Researcher: The target is the iron-sulfur cluster assembly protein CyaY from Neisseria meningitidis serogroup C: MMTESEFIRASEALFEHIEDQIDENGWDFDCRFAGNVLTIEAGDGTQIIVNRHTPNQELWIAAKSGGYHFAEQNGKWLATRDSRDFYDVLNEALSAASGEAVEIAEL

The starting binder is a nanobody: QLQLVESGGGLVQAGGSLRLSCTASGSTYGMGWFRQGPGKEREFVAYISGSNGNPYYADSVKGRFTISRDNAKNTLYLQMNSLKSEDTAVYYCAARYGAAPKANVWGKGTRVTVSS

Here is the predicted structure of the unmutated complex.
């Protein structure tokens, strides 16, 4: 179990990593990080929202397909409902939004 | 230069099945399928992650399509079952170089027509 400070640092590193991966690969998304929310916007205006929820130590994804909550387990972020990997859900959402093969590499 | 060649497209009746293949000329990282229907923009269909090998799918095809790959043959497959007229499209294979490629590589596409 992480401390609050560890969670904040891990989530900030992850959000920065997502932005860096999008920039390095030239995918057509605009990223904006404000407070606890990373907003990823596709060229057609479709948004994928990645939110950190510090009290529960969760990451949340809101996409057209639905909302997903992820808890850290042994160095991985796994969906609380069905244990799907965070990167699989994120890449599915980004690929669906852009029509490009999007694959954010795991940290 | 990495090249991708799709095959397996054709005419099929609604409710039928087709299997698409995509052979890569060399090693790839992640690979996937996209499609473009008449008068529509290209859309995501399915992908196999290069990092963990897990597949992921567009909502419109979940439960009907299965993506798989044979690394020994450098070949990606898309098994399409319970086909609908809305699945009519040119299907494109896409692949990525390495974990952090600068661009995707695309095949020329294979046409799938689903008749009612």
């Amino acid at each position: 179990m992480m401390t609050e400070s560890e969670f904040i640092r891990a989530s900030e590193a992850l959000f920065e990593h997502i932005e860096d991966q999008i920039d390095e690969n030239g995918w057509d998304f605009d990223c904006r990080f404000a407070g606890n929310v990373l907003t990823i916007e596709a060229g057609d205006g479709t948004q994928i929202i990645v939110n950190r929820h510090t009290p529960n130590q969760e990451l949340w994804i809101a996409a057209k397909s639905g909302g997903y909550h992820f808890a850290e387990q042994n160095g991985k972020w796994l969906a609380t409902r069905d244990s799907r990997d965070f990167y699989d859900v994120l890449n599915e959402a980004l690929s669906a939004a852009s029509g490009e093969a999007v694959e954010i590499a795991e940290l | 230069q990495l090249q991708l060649v799709e095959s397996g497209g054709g005419l099929v009746q609604a409710g039928g099945s087709l299997r698409l293949s995509c052979t890569a000329s060399g090693s790839t990282y992640g690979m996937g399928w996209f499609r473009q229907g008449p008068g529509k923009e290209r859309e995501f269909v399915a992908y196999i992650s290069g990092s963990n090998g897990n597949p992921y799918y567009a909502d419109s095809v979940k439960g009907r399509f299965t993506i798989s790959r044979d690394n020994a043959k450098n070949t990606l497959y898309l098994q399409m079952n319970s086909l609908k007229s809305e699945d009519t499209a040119v299907y494109y294979c896409a692949a990525r170089y390495g974990a952090a490629p600068k661009a995707n590589v695309w095949g020329k596409g294979t046409r799938v027509t689903v008749s009612s």

How does it sit?

Modeller: All structures and binding effects here are predicted by computation, not measured. Numbering is sequential along each chain, not an antibody scheme.

Binder Tyr47, Ser49 and the backbones of Gly50 and Ser51 hydrogen-bond to target Glu103. Binder Phe34 and Phe44 cover target Gly99 to Ala101 and Ser95 to Ala96, respectively. Binder Asn52 and Asn54 hydrogen-bond to target Asp88, while binder Lys62 forms a salt bridge with target Glu92.

Researcher: The first binder substitution is p.Gly50Asn, where the backbone bonds to target Glu103. What happens?

Modeller: Computed binding goes down sharply, with no reliable pose. This turn may need glycine's small size or backbone freedom.

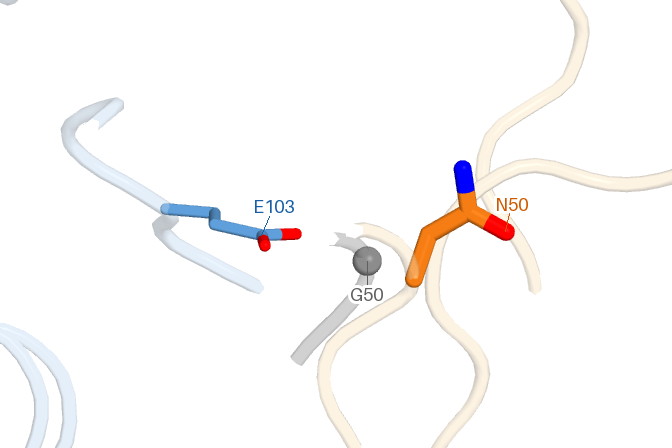
The p.Gly50Asn site, with the old residue gray, the new one orange and target Glu103 blue. The close-ups each come from a single predicted structure, whose polar contacts are dashed; the description keeps to bonds found in a majority of the models.

Researcher: What about p.Lys102Arg? The lysine grazes target Glu24 and Asn25.

Modeller: It is predicted to be neutral and is not kept. Arginine bonds to the backbones of target Asp23 and Glu24 and rests against Asn25, adding a backbone hydrogen bond there. These contacts bring no evident gain.

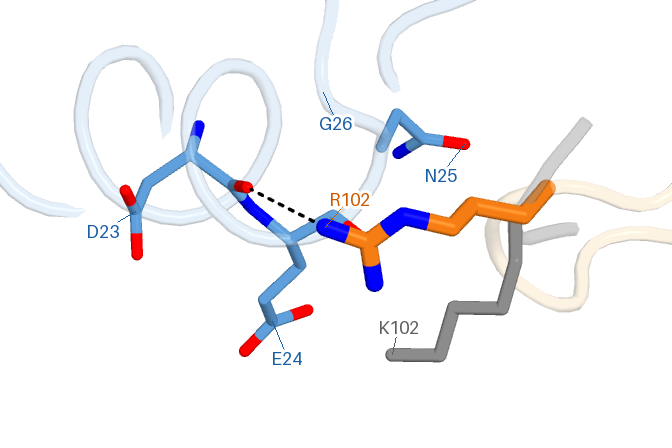
The p.Lys102Arg site beside target Asp23, Glu24 and Asn25.

Researcher: And p.Tyr56Ile + p.Ala100Gly + p.Asn104Arg? The tyrosine lies against target Asn91 and Glu92 and bonds to Val102's backbone. The alanine brushes target Asn25, and the asparagine target Glu100 and Ala101.

Modeller: The modelled interaction gets much weaker. No dependable pose emerges, and this trial alone cannot assign blame.

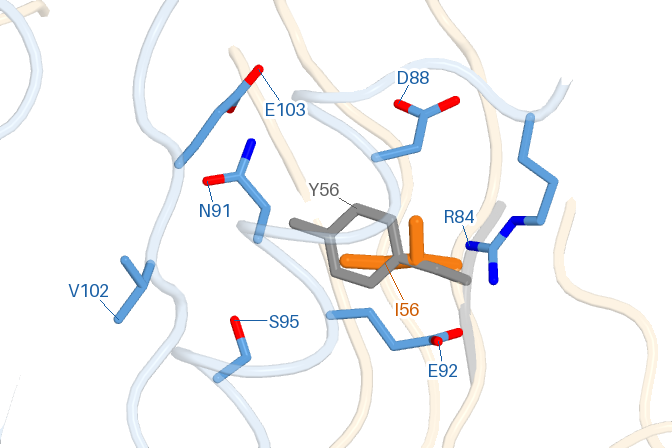
The p.Tyr56Ile site with target Asn91, Glu92 and Val102.

Researcher: How does p.Pro55Thr fare? The proline has no consistent target contact.

Modeller: The predicted effect is strongly negative, leaving the placement uncertain. Proline's rigidity may position neighbouring binder residues that do touch the target.

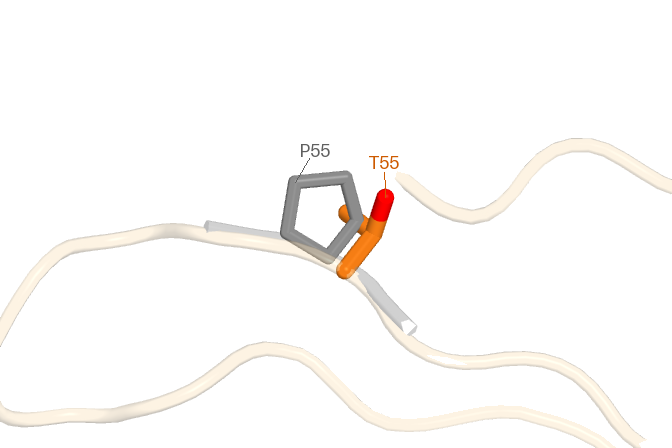
The p.Pro55Thr site, with no target residue close enough to draw.

Researcher: Next is p.Tyr29Phe + p.Ser51Ile + p.Asn104Tyr. The tyrosine and the serine's backbone contact target Glu103, while the asparagine skims target Glu100 and Ala101.

Modeller: Computed binding falls steeply, without a trustworthy pose. Crowding around target Glu103 is possible, but no substitution is isolated.

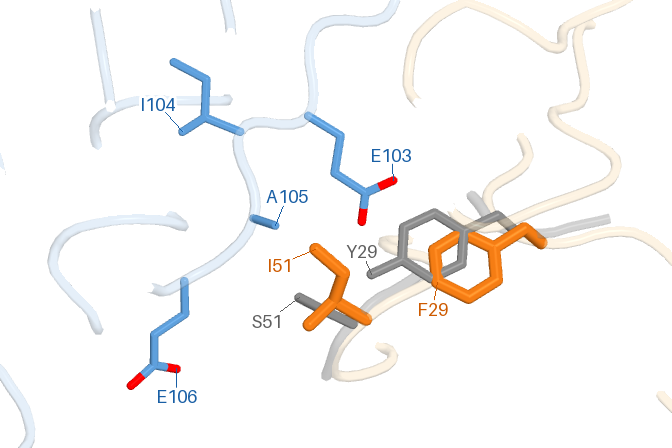
The p.Tyr29Phe + p.Ser51Ile sites near target Glu103 to Glu106.

Researcher: Still on the starting design, what about p.Tyr56Ile + p.Ala100Gly + p.Lys102Arg? The tyrosine meets target Asn91, Glu92 and Val102, and the others lightly touch target Asn25.

Modeller: The predicted effect is positive, making this the running best. Isoleucine loses the bond to target Val102 but fits against Asp88, Asn91 and Glu92. The glycine and arginine only graze target Asn25, and binder Ser51 gains a bond to target Glu103. Isoleucine may suit that helix face, though credit belongs to the set. The contrast with the earlier isoleucine combination casts suspicion on p.Asn104Arg.

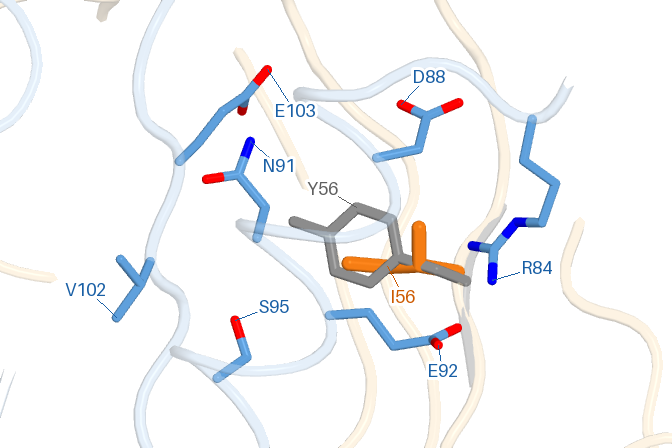
The p.Tyr56Ile site with target Asp88, Asn91 and Glu92.

Researcher: From that design, what does p.Ser49Arg do? The serine hydrogen-bonds to target Glu103.

Modeller: It is predicted to be highly deleterious, and the pose is unresolved. Despite its complementary charge, arginine is probably too long to replace a close-fitting hydroxyl.

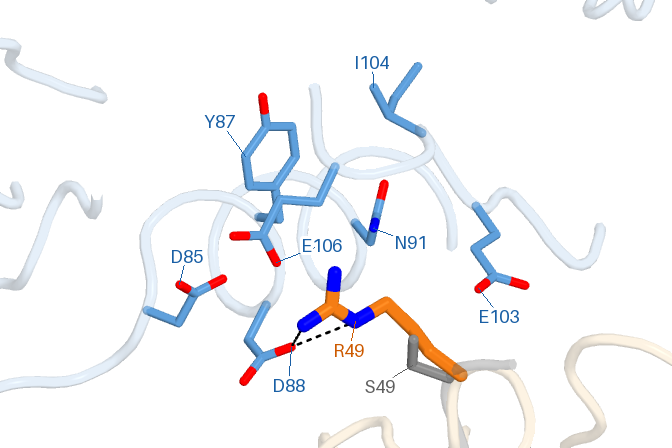
The p.Ser49Arg site with target Asp88, Asn91 and Glu103.

Researcher: And p.Gly50Arg, at the glycine whose backbone bonds to target Glu103?

Modeller: The modelled interaction gets far weaker, with no credible placement. Asparagine fares similarly, suggesting that this turn tolerates side chains poorly.

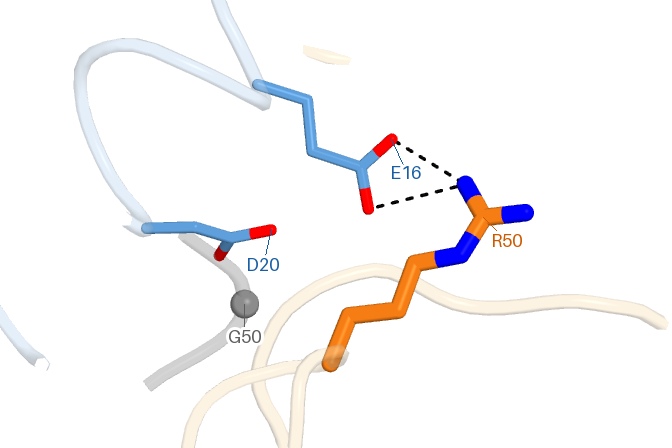
The p.Gly50Arg site with target Glu16 and Asp20, the previous binder overlaid on the new pose.

Researcher: What about p.Gly30Glu? This glycine only just reaches target Glu103.

Modeller: Computed binding goes down heavily, and the pose is uncertain. Added bulk or repulsion from that target glutamate could be responsible.

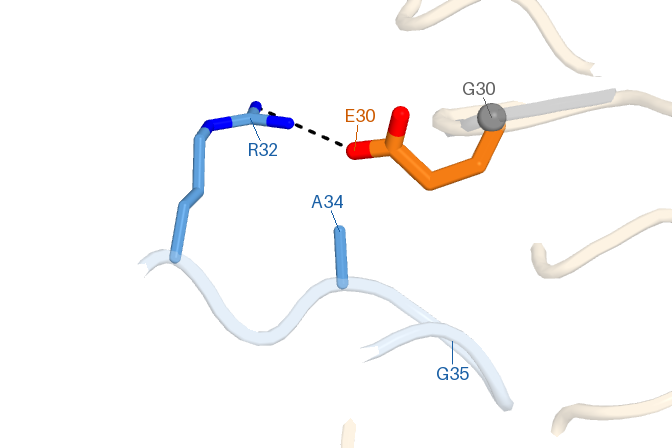
The p.Gly30Glu site with target Arg32, Ala34 and Gly35, the previous binder overlaid on the new pose.

Researcher: Next comes p.Pro55Thr + p.Ile56Tyr + p.Ala99Gly. Only the isoleucine has steady contacts, with target Asp88, Asn91 and Glu92.

Modeller: The predicted effect is strongly negative, without a reliable pose. Losing the proline could suffice, given its earlier result, but the other substitutions may contribute.

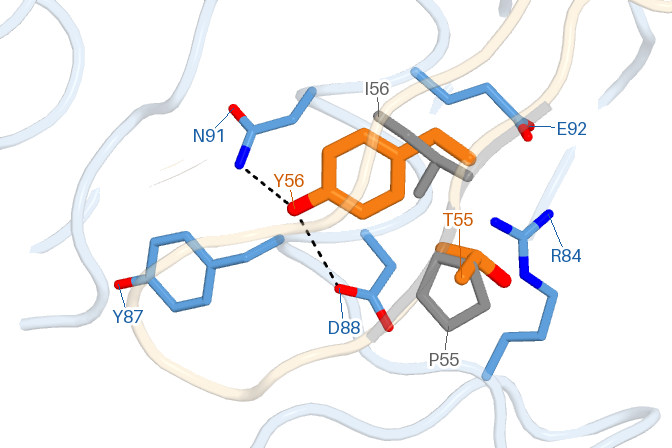
The p.Pro55Thr + p.Ile56Tyr sites with target Asp88, Asn91 and Glu92.

Researcher: How about p.Gly100Leu + p.Pro101His + p.Arg102Leu? The proline rests on target Glu24 and Asn25, and its neighbours brush that asparagine.

Modeller: The modelled interaction gets slightly weaker. Binder Leu100 has no steady contact, His101 merely grazes target Asn25, and binder Leu102 lies against it. That new packing may not quite replace the proline's.

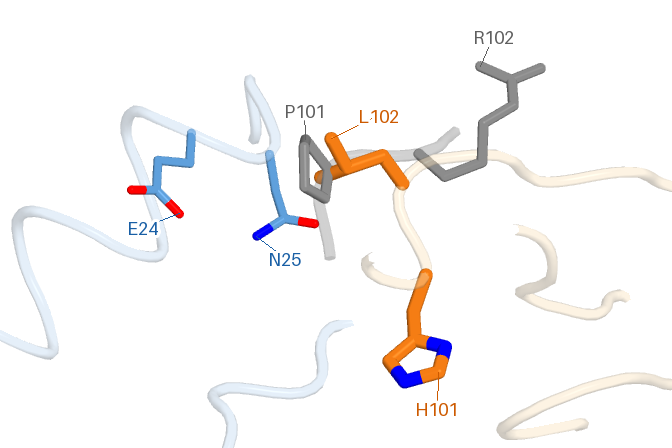
The p.Pro101His + p.Arg102Leu sites with target Glu24 and Asn25, the previous binder overlaid on the new pose.

Researcher: And p.Ala103Gly, at a binder alanine with no lasting target contact?

Modeller: Computed binding goes up, and this becomes the running best. Glycine makes no steady contact either, so contacts do not explain the gain. The loop may settle more easily.

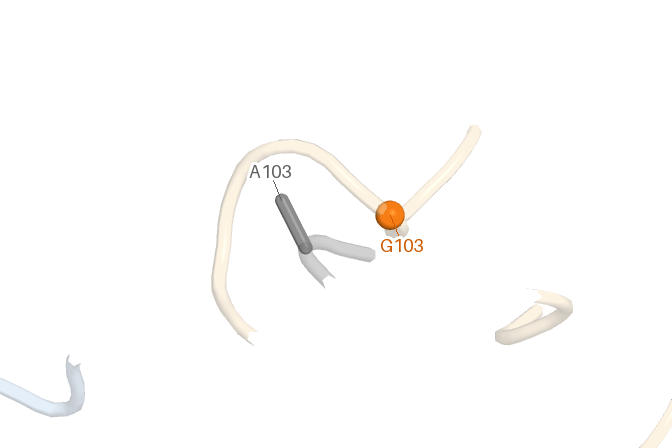
The p.Ala103Gly site, with no target residue close enough to draw.

Researcher: What does p.Asn104Arg do alone? The asparagine lightly touches target Glu100 and Ala101.

Modeller: It is predicted to be severely deleterious, with no dependable pose. Both earlier combinations placing a large residue here also fare badly, suggesting limited room.

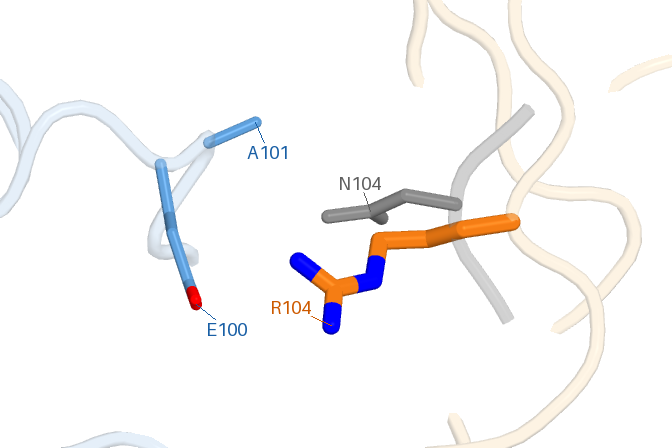
The p.Asn104Arg site beside target Glu100 and Ala101.

Researcher: And p.Ser49Lys, replacing the hydroxyl that bonds to target Glu103?

Modeller: Computed binding drops sharply, and the placement is unclear. As with arginine, positive charge apparently cannot compensate for excess length.

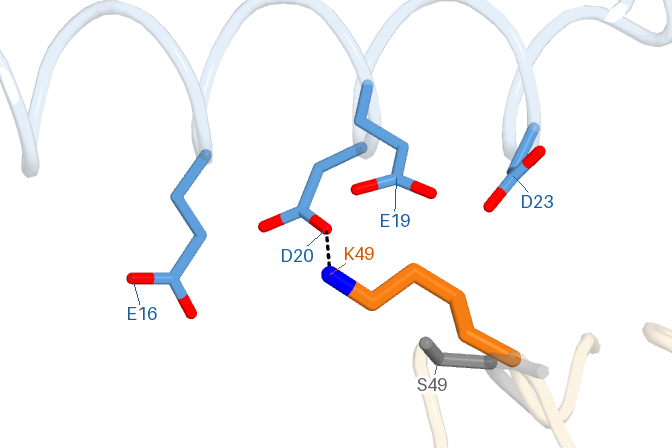
The p.Ser49Lys site with target Glu16, Glu19, Asp20 and Asp23, the previous binder overlaid on the new pose.

Researcher: What about p.Tyr29Asn? In the running best, this tyrosine only skims target Glu103.

Modeller: The predicted effect is neutral, so tyrosine stays. Asparagine skims the same residue. Binder Asn104 gains bonds to target Glu100 and Ala101, while binder Ser51 loses its backbone bond to target Glu103. The ring seems dispensable here.

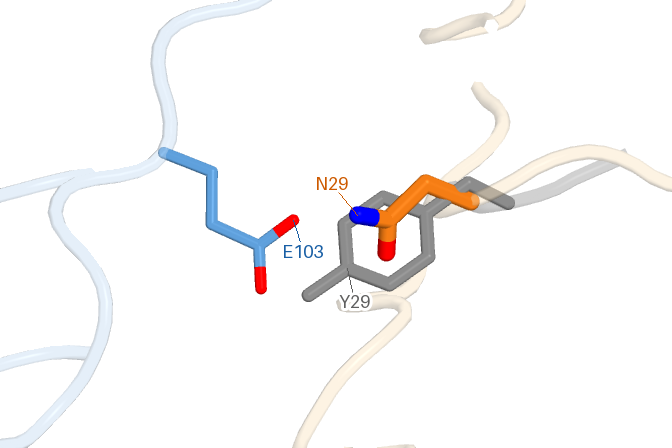
The p.Tyr29Asn site beside target Glu103.

Researcher: Next is p.Tyr47His. The tyrosine lies against target Ala101 and Glu103 and hydrogen-bonds to the latter.

Modeller: The modelled interaction gets much weaker. Histidine keeps the hydrogen bond but loses the packing. Bonds from binder Arg42 to target Gly99 and binder Ser51 to target Glu103 also disappear. The larger ring probably seats this whole patch.

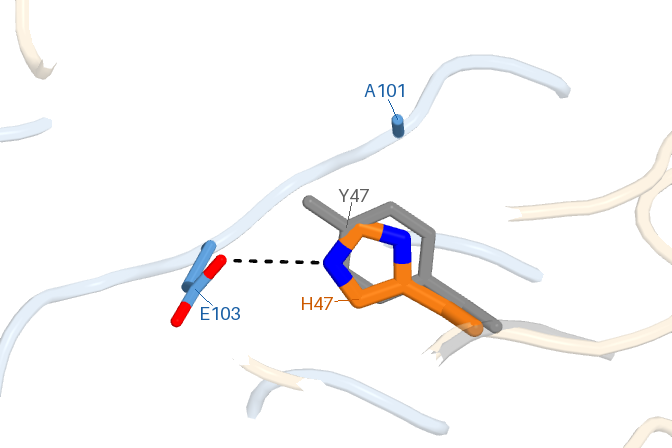
The p.Tyr47His site with target Ala101 and Glu103.

Researcher: How does p.Arg96Leu fare? The arginine hydrogen-bonds to target Asn25.

Modeller: It is predicted to be beneficial and joins the running best. Leucine nestles against target Trp27 and Ala101, whose nonpolar surfaces probably suit it better than a charged group. Binder Arg102 now packs and forms a backbone bond with target Asn25, and binder Tyr29 settles against target Glu103.

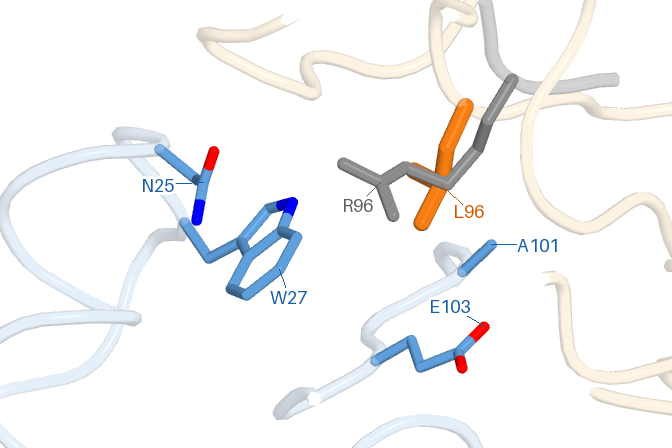
The p.Arg96Leu site with target Asn25, Trp27 and Ala101.

Researcher: And p.Asn104His? The asparagine now rests on target Ala101 and bonds to its backbone.

Modeller: Computed binding goes down, so asparagine stays. Histidine keeps those contacts and adds packing against target Glu100. Despite other gains nearby, binder Leu96 and Arg102 lose contacts with target Trp27, suggesting that the bulkier ring shifts the loop.

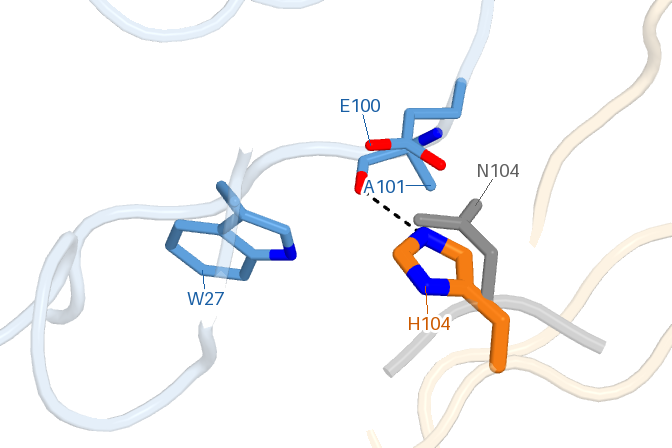
The p.Asn104His site with target Trp27, Glu100 and Ala101.

Researcher: Which design is best overall?

Modeller: It carries p.Tyr56Ile + p.Arg96Leu + p.Ala100Gly + p.Lys102Arg + p.Ala103Gly, with a confidently modelled interface and far better predicted binding than the start: QLQLVESGGGLVQAGGSLRLSCTASGSTYGMGWFRQGPGKEREFVAYISGSNGNPIYADSVKGRFTISRDNAKNTLYLQMNSLKSEDTAVYYCAALYGAGPRGNVWGKGTRVTVSS

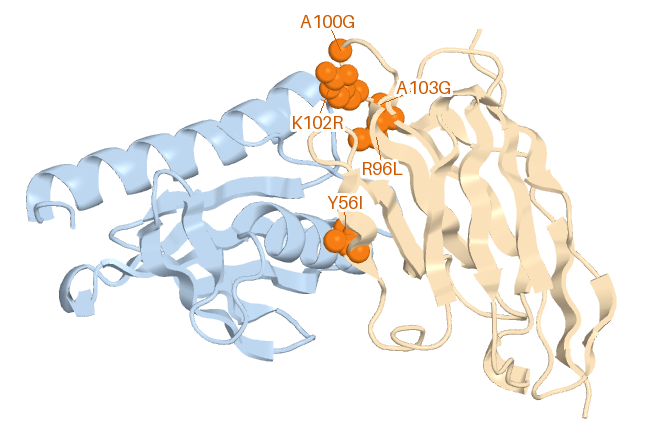
The final complex, with the target pale blue, the binder pale orange and the substituted side chains as orange spheres.

Researcher: What does this target want from a binder?

Modeller: The predictions favor surrounding target Glu103 with uncharged hydrogen-bond donors: the binder's aromatic Tyr47 and small Ser49, Gly50 and Ser51. Along the target helix, the favored design has Ile56 for packing, Asn52 and Asn54 bonding to target Asp88, and Lys62 pairing with target Glu92. Those polar residues, like the binder's Phe34 and Phe44, keep their contacts but are untested by substitution.

Near target Trp27 and Ala101, the predictions favor nonpolar Leu96 and compact Asn104 on the binder. They also favor binder Pro55 and Gly103, probably for loop shape. They argue against long cationic side chains at binder position 49, replacing Gly50, glutamate at 30, histidine at 47 and bulky residues at 104. Although this target surface is acidic, close fit appears to matter more than added positive charge.